# An antibody Fv against a bacterial PIG-L family deacetylase

This site on a bacterial PIG-L family deacetylase poses a mixed chemical problem. Charged and polar side chains project from helices, beside a strand and loops that offer nonpolar surface and exposed backbone. A binder has to cover these surfaces without stranding polar groups away from water.

Target sequence: MKILCVIAHPDDETLGCGGTMVRLVAEGHPVRVLLALRRSDPRGVEYWGTILQDFHRAAEVIGFEPVVSQPMVEERVADAGVRELHDVVLPHVEWADTVLTHWPGDVHQVHRTVARSVEIATRPFRRRRNVYSFEVPTSTDQAFGPAFVPHMYVVLEEEQAEVKVEAMGCYSTESAPGRTPEDLRRRMQVRGAEIGVRYAETFAVQRQFM

Starting Fv: VH: QVQLQQSGPGLVKPSGTLSLTCAVSGASIEDFQVWSWVRQSPGRGLEWIGGIVDPESKFYSPSLKSRVTMSVDQPKNQFSLHLTSVTAADTAVYYCARSEFKRHYWGQGTLVTVSS VL: DIQLTQSPSSLSVSVGDRVTITCRASQAIYRLLAWYQQKPGKAPKLLLYAANKLQSGVPSRFSGSGSGTDFTLTISSLQPEDFATYYCQHSGPLHFFGGGTKVEIK

All structures here are models, and every effect comes from comparing computed interfaces rather than from measurement. Binder residues carry H: or L: for the heavy or light chain, and target residues have no prefix. Numbering runs sequentially along each chain, not by an antibody scheme. Each candidate is built on the running best and compared with it.

## CDR-L3 and the helix carrying E60

The first candidate, L:S91R, makes predicted binding stronger. The serine's hydrogen bond to E60 becomes a salt bridge, although H:F59 loses its packing on Q53. Pairing the carboxylate with a positive charge probably accounts for the gain, and the arginine is carried forward.

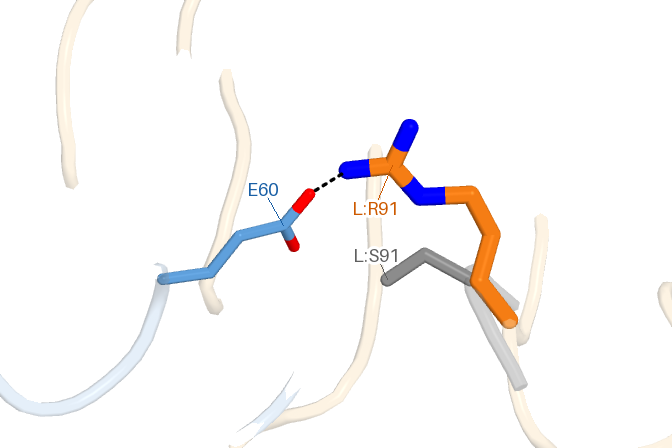
L:S91R beside E60, with the old side chain in gray, the new one in orange and target residues in blue. Only one of the repeated predictions is pictured each time, with dashes for its possible hydrogen bonds; the description keeps to bonds found in a majority of the models.

With L:R91H, the modelled interface deteriorates sharply. The salt-bridged complex gives way to one that cannot be placed with confidence, so the new contacts are unknown. Histidine, usually neutral, may offer neither arginine's charge and reach nor serine's easy fit. L:R91 stays.

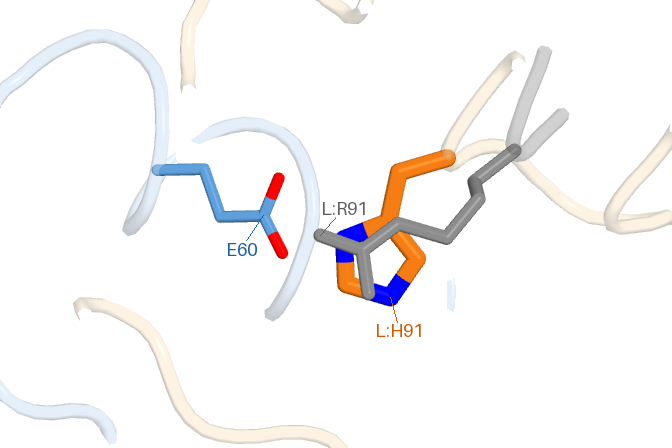
L:R91H near E60.

## CDR-H1 and CDR-H3 between helix and strand

H:V34I, in CDR-H1, improves the modelled interface. Valine only grazes Q53, and isoleucine only grazes H56. Nearby, H:F32 gains a backbone hydrogen bond to H56 and H:F59 regains Q53, while H:F101 loses A59. The extra carbon may help by reseating the loop. This candidate becomes the running best.

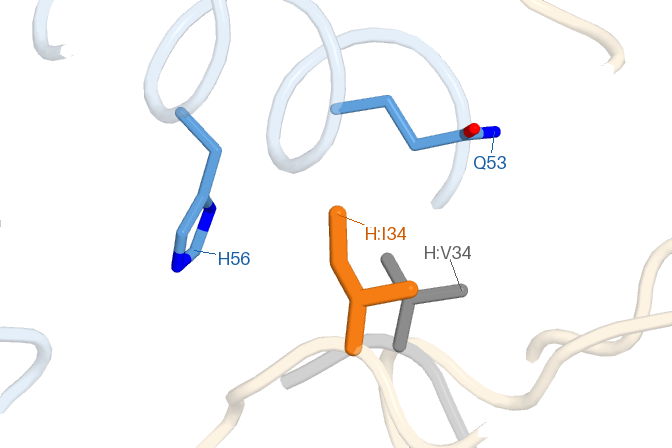
H:V34I with Q53 and H56.

H:F101E, in CDR-H3, leaves predicted binding much weaker. The phenylalanine lies across G63, F64, E65 and P66, whereas the glutamate variant has no reliable placement. Trading a broad nonpolar ring for a negative charge near E65 is a plausible cause, and the edit is dropped.

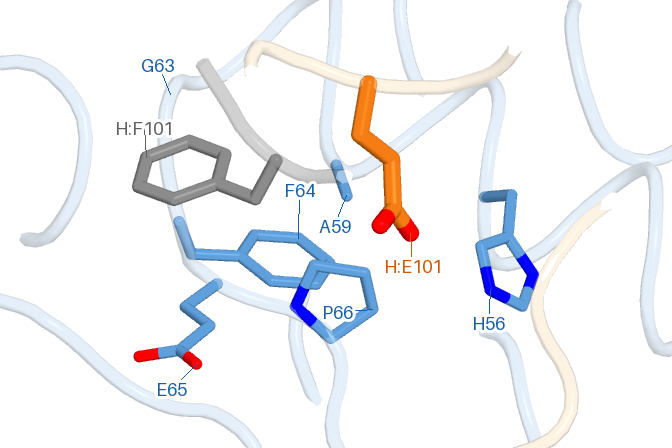
H:F101E laid onto the earlier design's pose, with H56, A59 and G63 to P66.

Under H:F32L+H:S57N+L:K53T, the modelled interface deteriorates. Leucine keeps the backbone bond to H56 and the packing on V68, but trades M72 for L52. In CDR-H2, asparagine turns a faint contact into packing on G49 and a hydrogen bond to its backbone. In CDR-L2, threonine loses lysine's bond to the V61 backbone, perhaps for lack of reach. No single edit can be blamed, and none is kept.

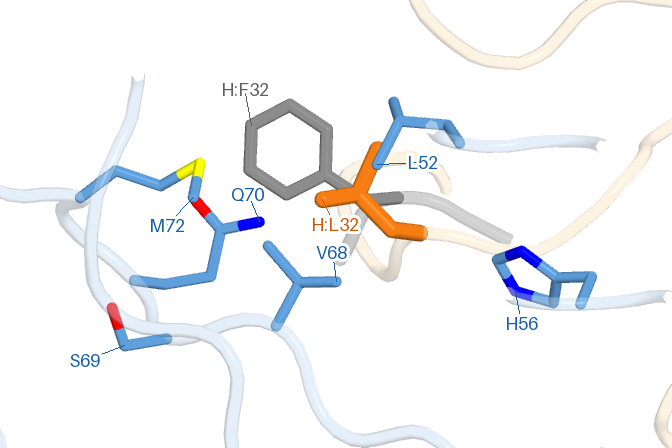
H:F32L with L52, H56, V68, Q70 and M72.

Predicted binding is stronger with H:D31L+H:F32N+L:P93A. H:L31 forms a backbone hydrogen bond to Q70, which the aspartate only brushed, while H:E30 shifts from bonding to Q70 to packing on it. H:N32 gives up the H56 bond but still covers V68 and M72, packs on W48, and hydrogen-bonds to R38 and W48. H:D54 gains a salt bridge with R38.

In CDR-L3, proline's packing on R57 gives way to a backbone bond from L:A93 to Q53. Unlike proline, alanine has a backbone NH and more freedom to turn, which may help. The credit cannot be divided, and all three edits go forward.

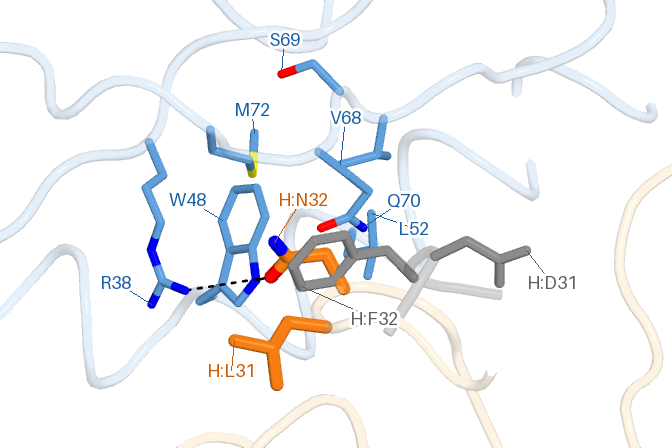
H:F32N+H:D31L with R38, W48, L52, V68, Q70 and M72.

H:E30Y+H:N32I+L:A93Y weakens predicted binding. H:Y30 packs on Q70 as glutamate did. L:Y93 replaces the backbone bond to Q53 with packing on T50, Q53, D54 and R57, plus hydrogen bonds to D54 and S172. H:I32, however, has no amide to bond with R38 and W48, and makes no lasting target contact. That loss may outweigh the tyrosine's gains, and the set is discarded.

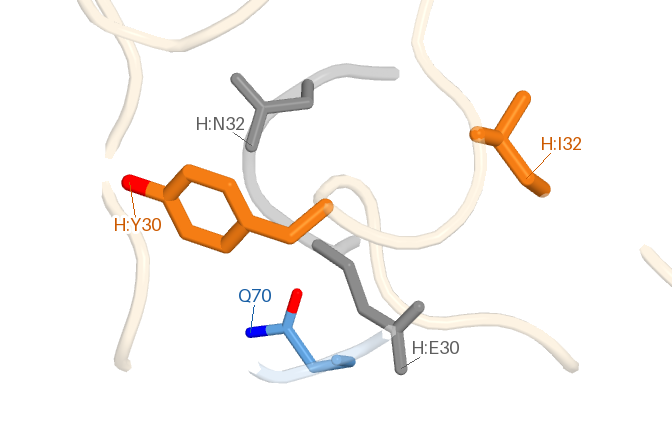
H:N32I+H:E30Y near Q70, with the old binder laid onto the new pose.

## The heavy-chain loops along the W48–H56 helix face

The modelled interface deteriorates with H:V53F in CDR-H2. The ring keeps valine's packing on L52 and adds Q53, but H:N32 loses W48 and H:E30 loses its packing on Q70. Despite a new bond from L:S67 to E166, the added bulk seems to unsettle the neighbouring loop. Valine stays.

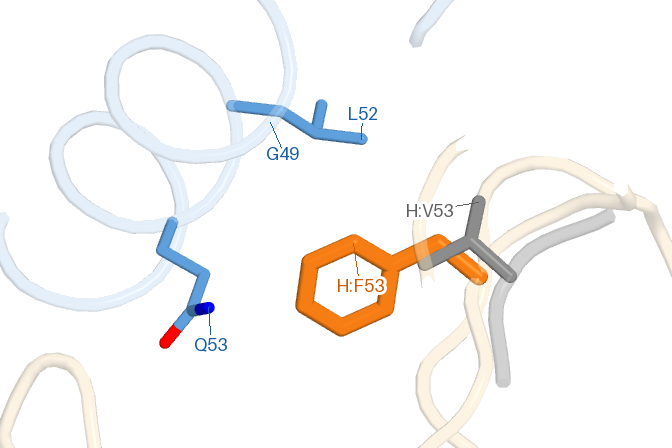
H:V53F with G49, L52 and Q53, the old binder laid onto the new pose.

H:D54Q+H:E56I+H:S57Q+L:R31V makes predicted binding far weaker. In CDR-H2, H:Q54 loses the salt bridge with R38, and H:I56 only skims V45, where glutamate packed. H:Q57 reaches the backbone of E46 and G49, beyond serine's light contacts. In CDR-L1, L:V31 packs on V61 but forfeits the salt bridge with E166. Losing charge pairs on both chains is a likely cause, though neither is tested alone. The running best is unchanged.

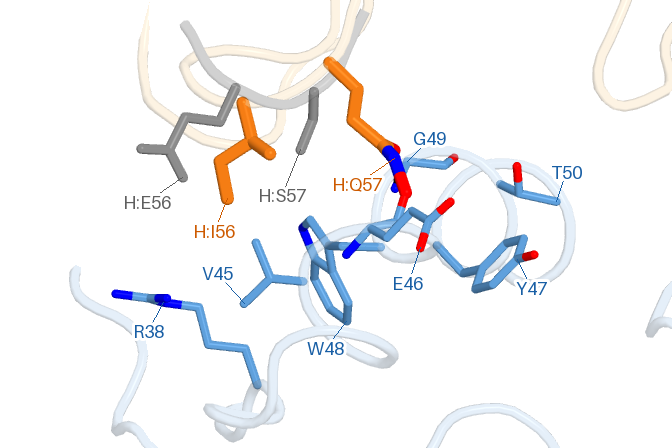
H:S57Q+H:E56I with R38 and V45 to T50.

Predicted binding is also much weaker with H:I34K. Isoleucine by now packs on L52, Q53 and H56, and lysine exchanges this for a hydrogen bond to Q53. New backbone bonds form to H56 and E60, but CDR-H1 loses its bonds to Q70 and W48. A charged side chain appears ill suited to this packed spot, and H:I34 is retained.

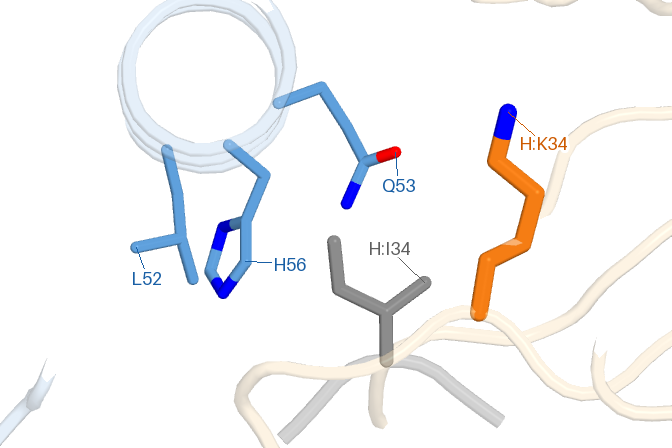
H:I34K with L52, Q53 and H56.

## Loop edges and the rim of the site

With H:E30D+H:Q33S+H:W35Q+H:K102R, the modelled interface improves greatly. H:D30 only brushes Q70, where glutamate packed. H:33 and H:35 have no persistent target contact before or after, and H:R102 in CDR-H3 just reaches V25 and G63, where lysine had no stable contact.

These contacts do not explain the gain, but the neighbours rearrange. H:L31 moves its backbone bond from Q70 to H56 and packs on V68, while H:N32 leaves W48 and bonds to the V68 backbone. The edits may reshape CDR-H1 to fit between helix and strand. They enter the running best together.

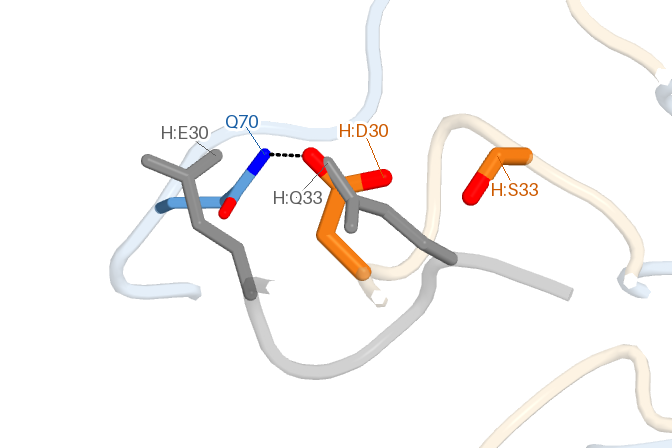
H:E30D+H:Q33S near Q70.

H:D30Y+H:N32E+L:A93N greatly weakens predicted binding. H:Y30 remains at the fringe of Q70. H:E32 keeps the bond to the V68 backbone but packs on V67 instead of V68, and L:N93 keeps the backbone bond to Q53 while adding a bond to R57. The contacts hardly account for so large a drop, though a charge against the strand may be costly. The set is dropped.

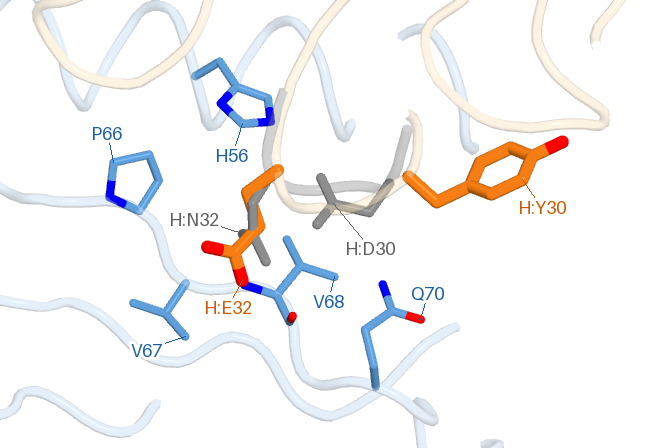
H:N32E+H:D30Y with H56, P66, V67, V68 and Q70.

For L:A50K, in CDR-L2, predicted binding is weaker. Alanine sits lightly against E60. Lysine packs on V61 and bonds to its backbone without forming a salt bridge to E60, and L:L32 loses C170. The longer side chain may shift the light chain's seating, so alanine stays.

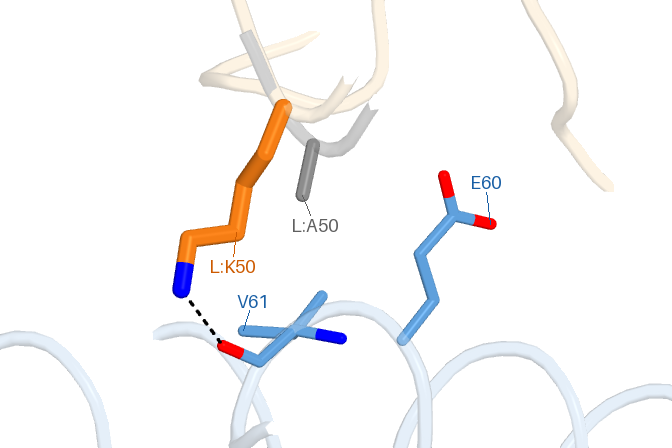
L:A50K with E60 and V61.

The modelled interface deteriorates under H:I34V+H:S57R+L:L32N. H:V34 loses the packing on H56, consistent with the earlier preference for isoleucine. H:R57 packs on W48 and G49, which serine only grazed, and bonds to the V45 backbone. In CDR-L1, the polar L:N32 keeps R57 but loses C170. Lost nonpolar packing may outweigh the additions, and these edits are not kept.

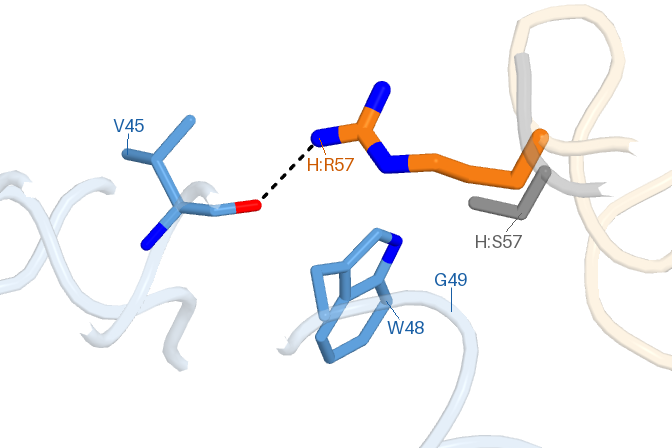
H:S57R with V45, W48 and G49.

## What the site asks of a binder

The overall best combines H:E30D+H:D31L+H:F32N+H:Q33S+H:V34I+H:W35Q+H:K102R with L:S91R+L:P93A. Its interface is modelled with confidence, and its predicted binding is much stronger than that of the starting Fv.

Final Fv: VH: QVQLQQSGPGLVKPSGTLSLTCAVSGASIDLNSIQSWVRQSPGRGLEWIGGIVDPESKFYSPSLKSRVTMSVDQPKNQFSLHLTSVTAADTAVYYCARSEFRRHYWGQGTLVTVSS VL: DIQLTQSPSSLSVSVGDRVTITCRASQAIYRLLAWYQQKPGKAPKLLLYAANKLQSGVPSRFSGSGSGTDFTLTISSLQPEDFATYYCQHRGALHFFGGGTKVEIK

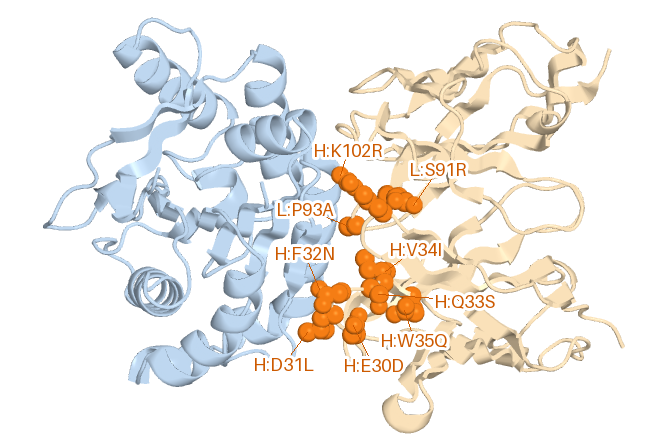
The final complex, with the target in pale blue, the binder in pale orange and side chains that differ from the start as orange spheres.

Single edits give the clearest guidance. The predictions favor arginine at L:91 to pair with E60, an aromatic ring at H:101 over F64 to P66, isoleucine at H:34 against H56, and compact side chains at H:53 and L:50.

Less directly, the predictions favor H:L31 on L52, V68 and M72, a neutral amide at H:32 beside the V68 backbone, and L:A93 with its backbone bond to Q53. They also support keeping H:D54 near W48, L:R31 paired with E166, and L:L32 on R57 and C170.

The changes to avoid are histidine at L:91, glutamate at H:101, lysine at H:34, and added bulk at H:53 or L:50. Longer side chains at H:57 add contacts but appear only in candidates with weaker predicted binding, so any new contact should be weighed against what the surrounding loops give up.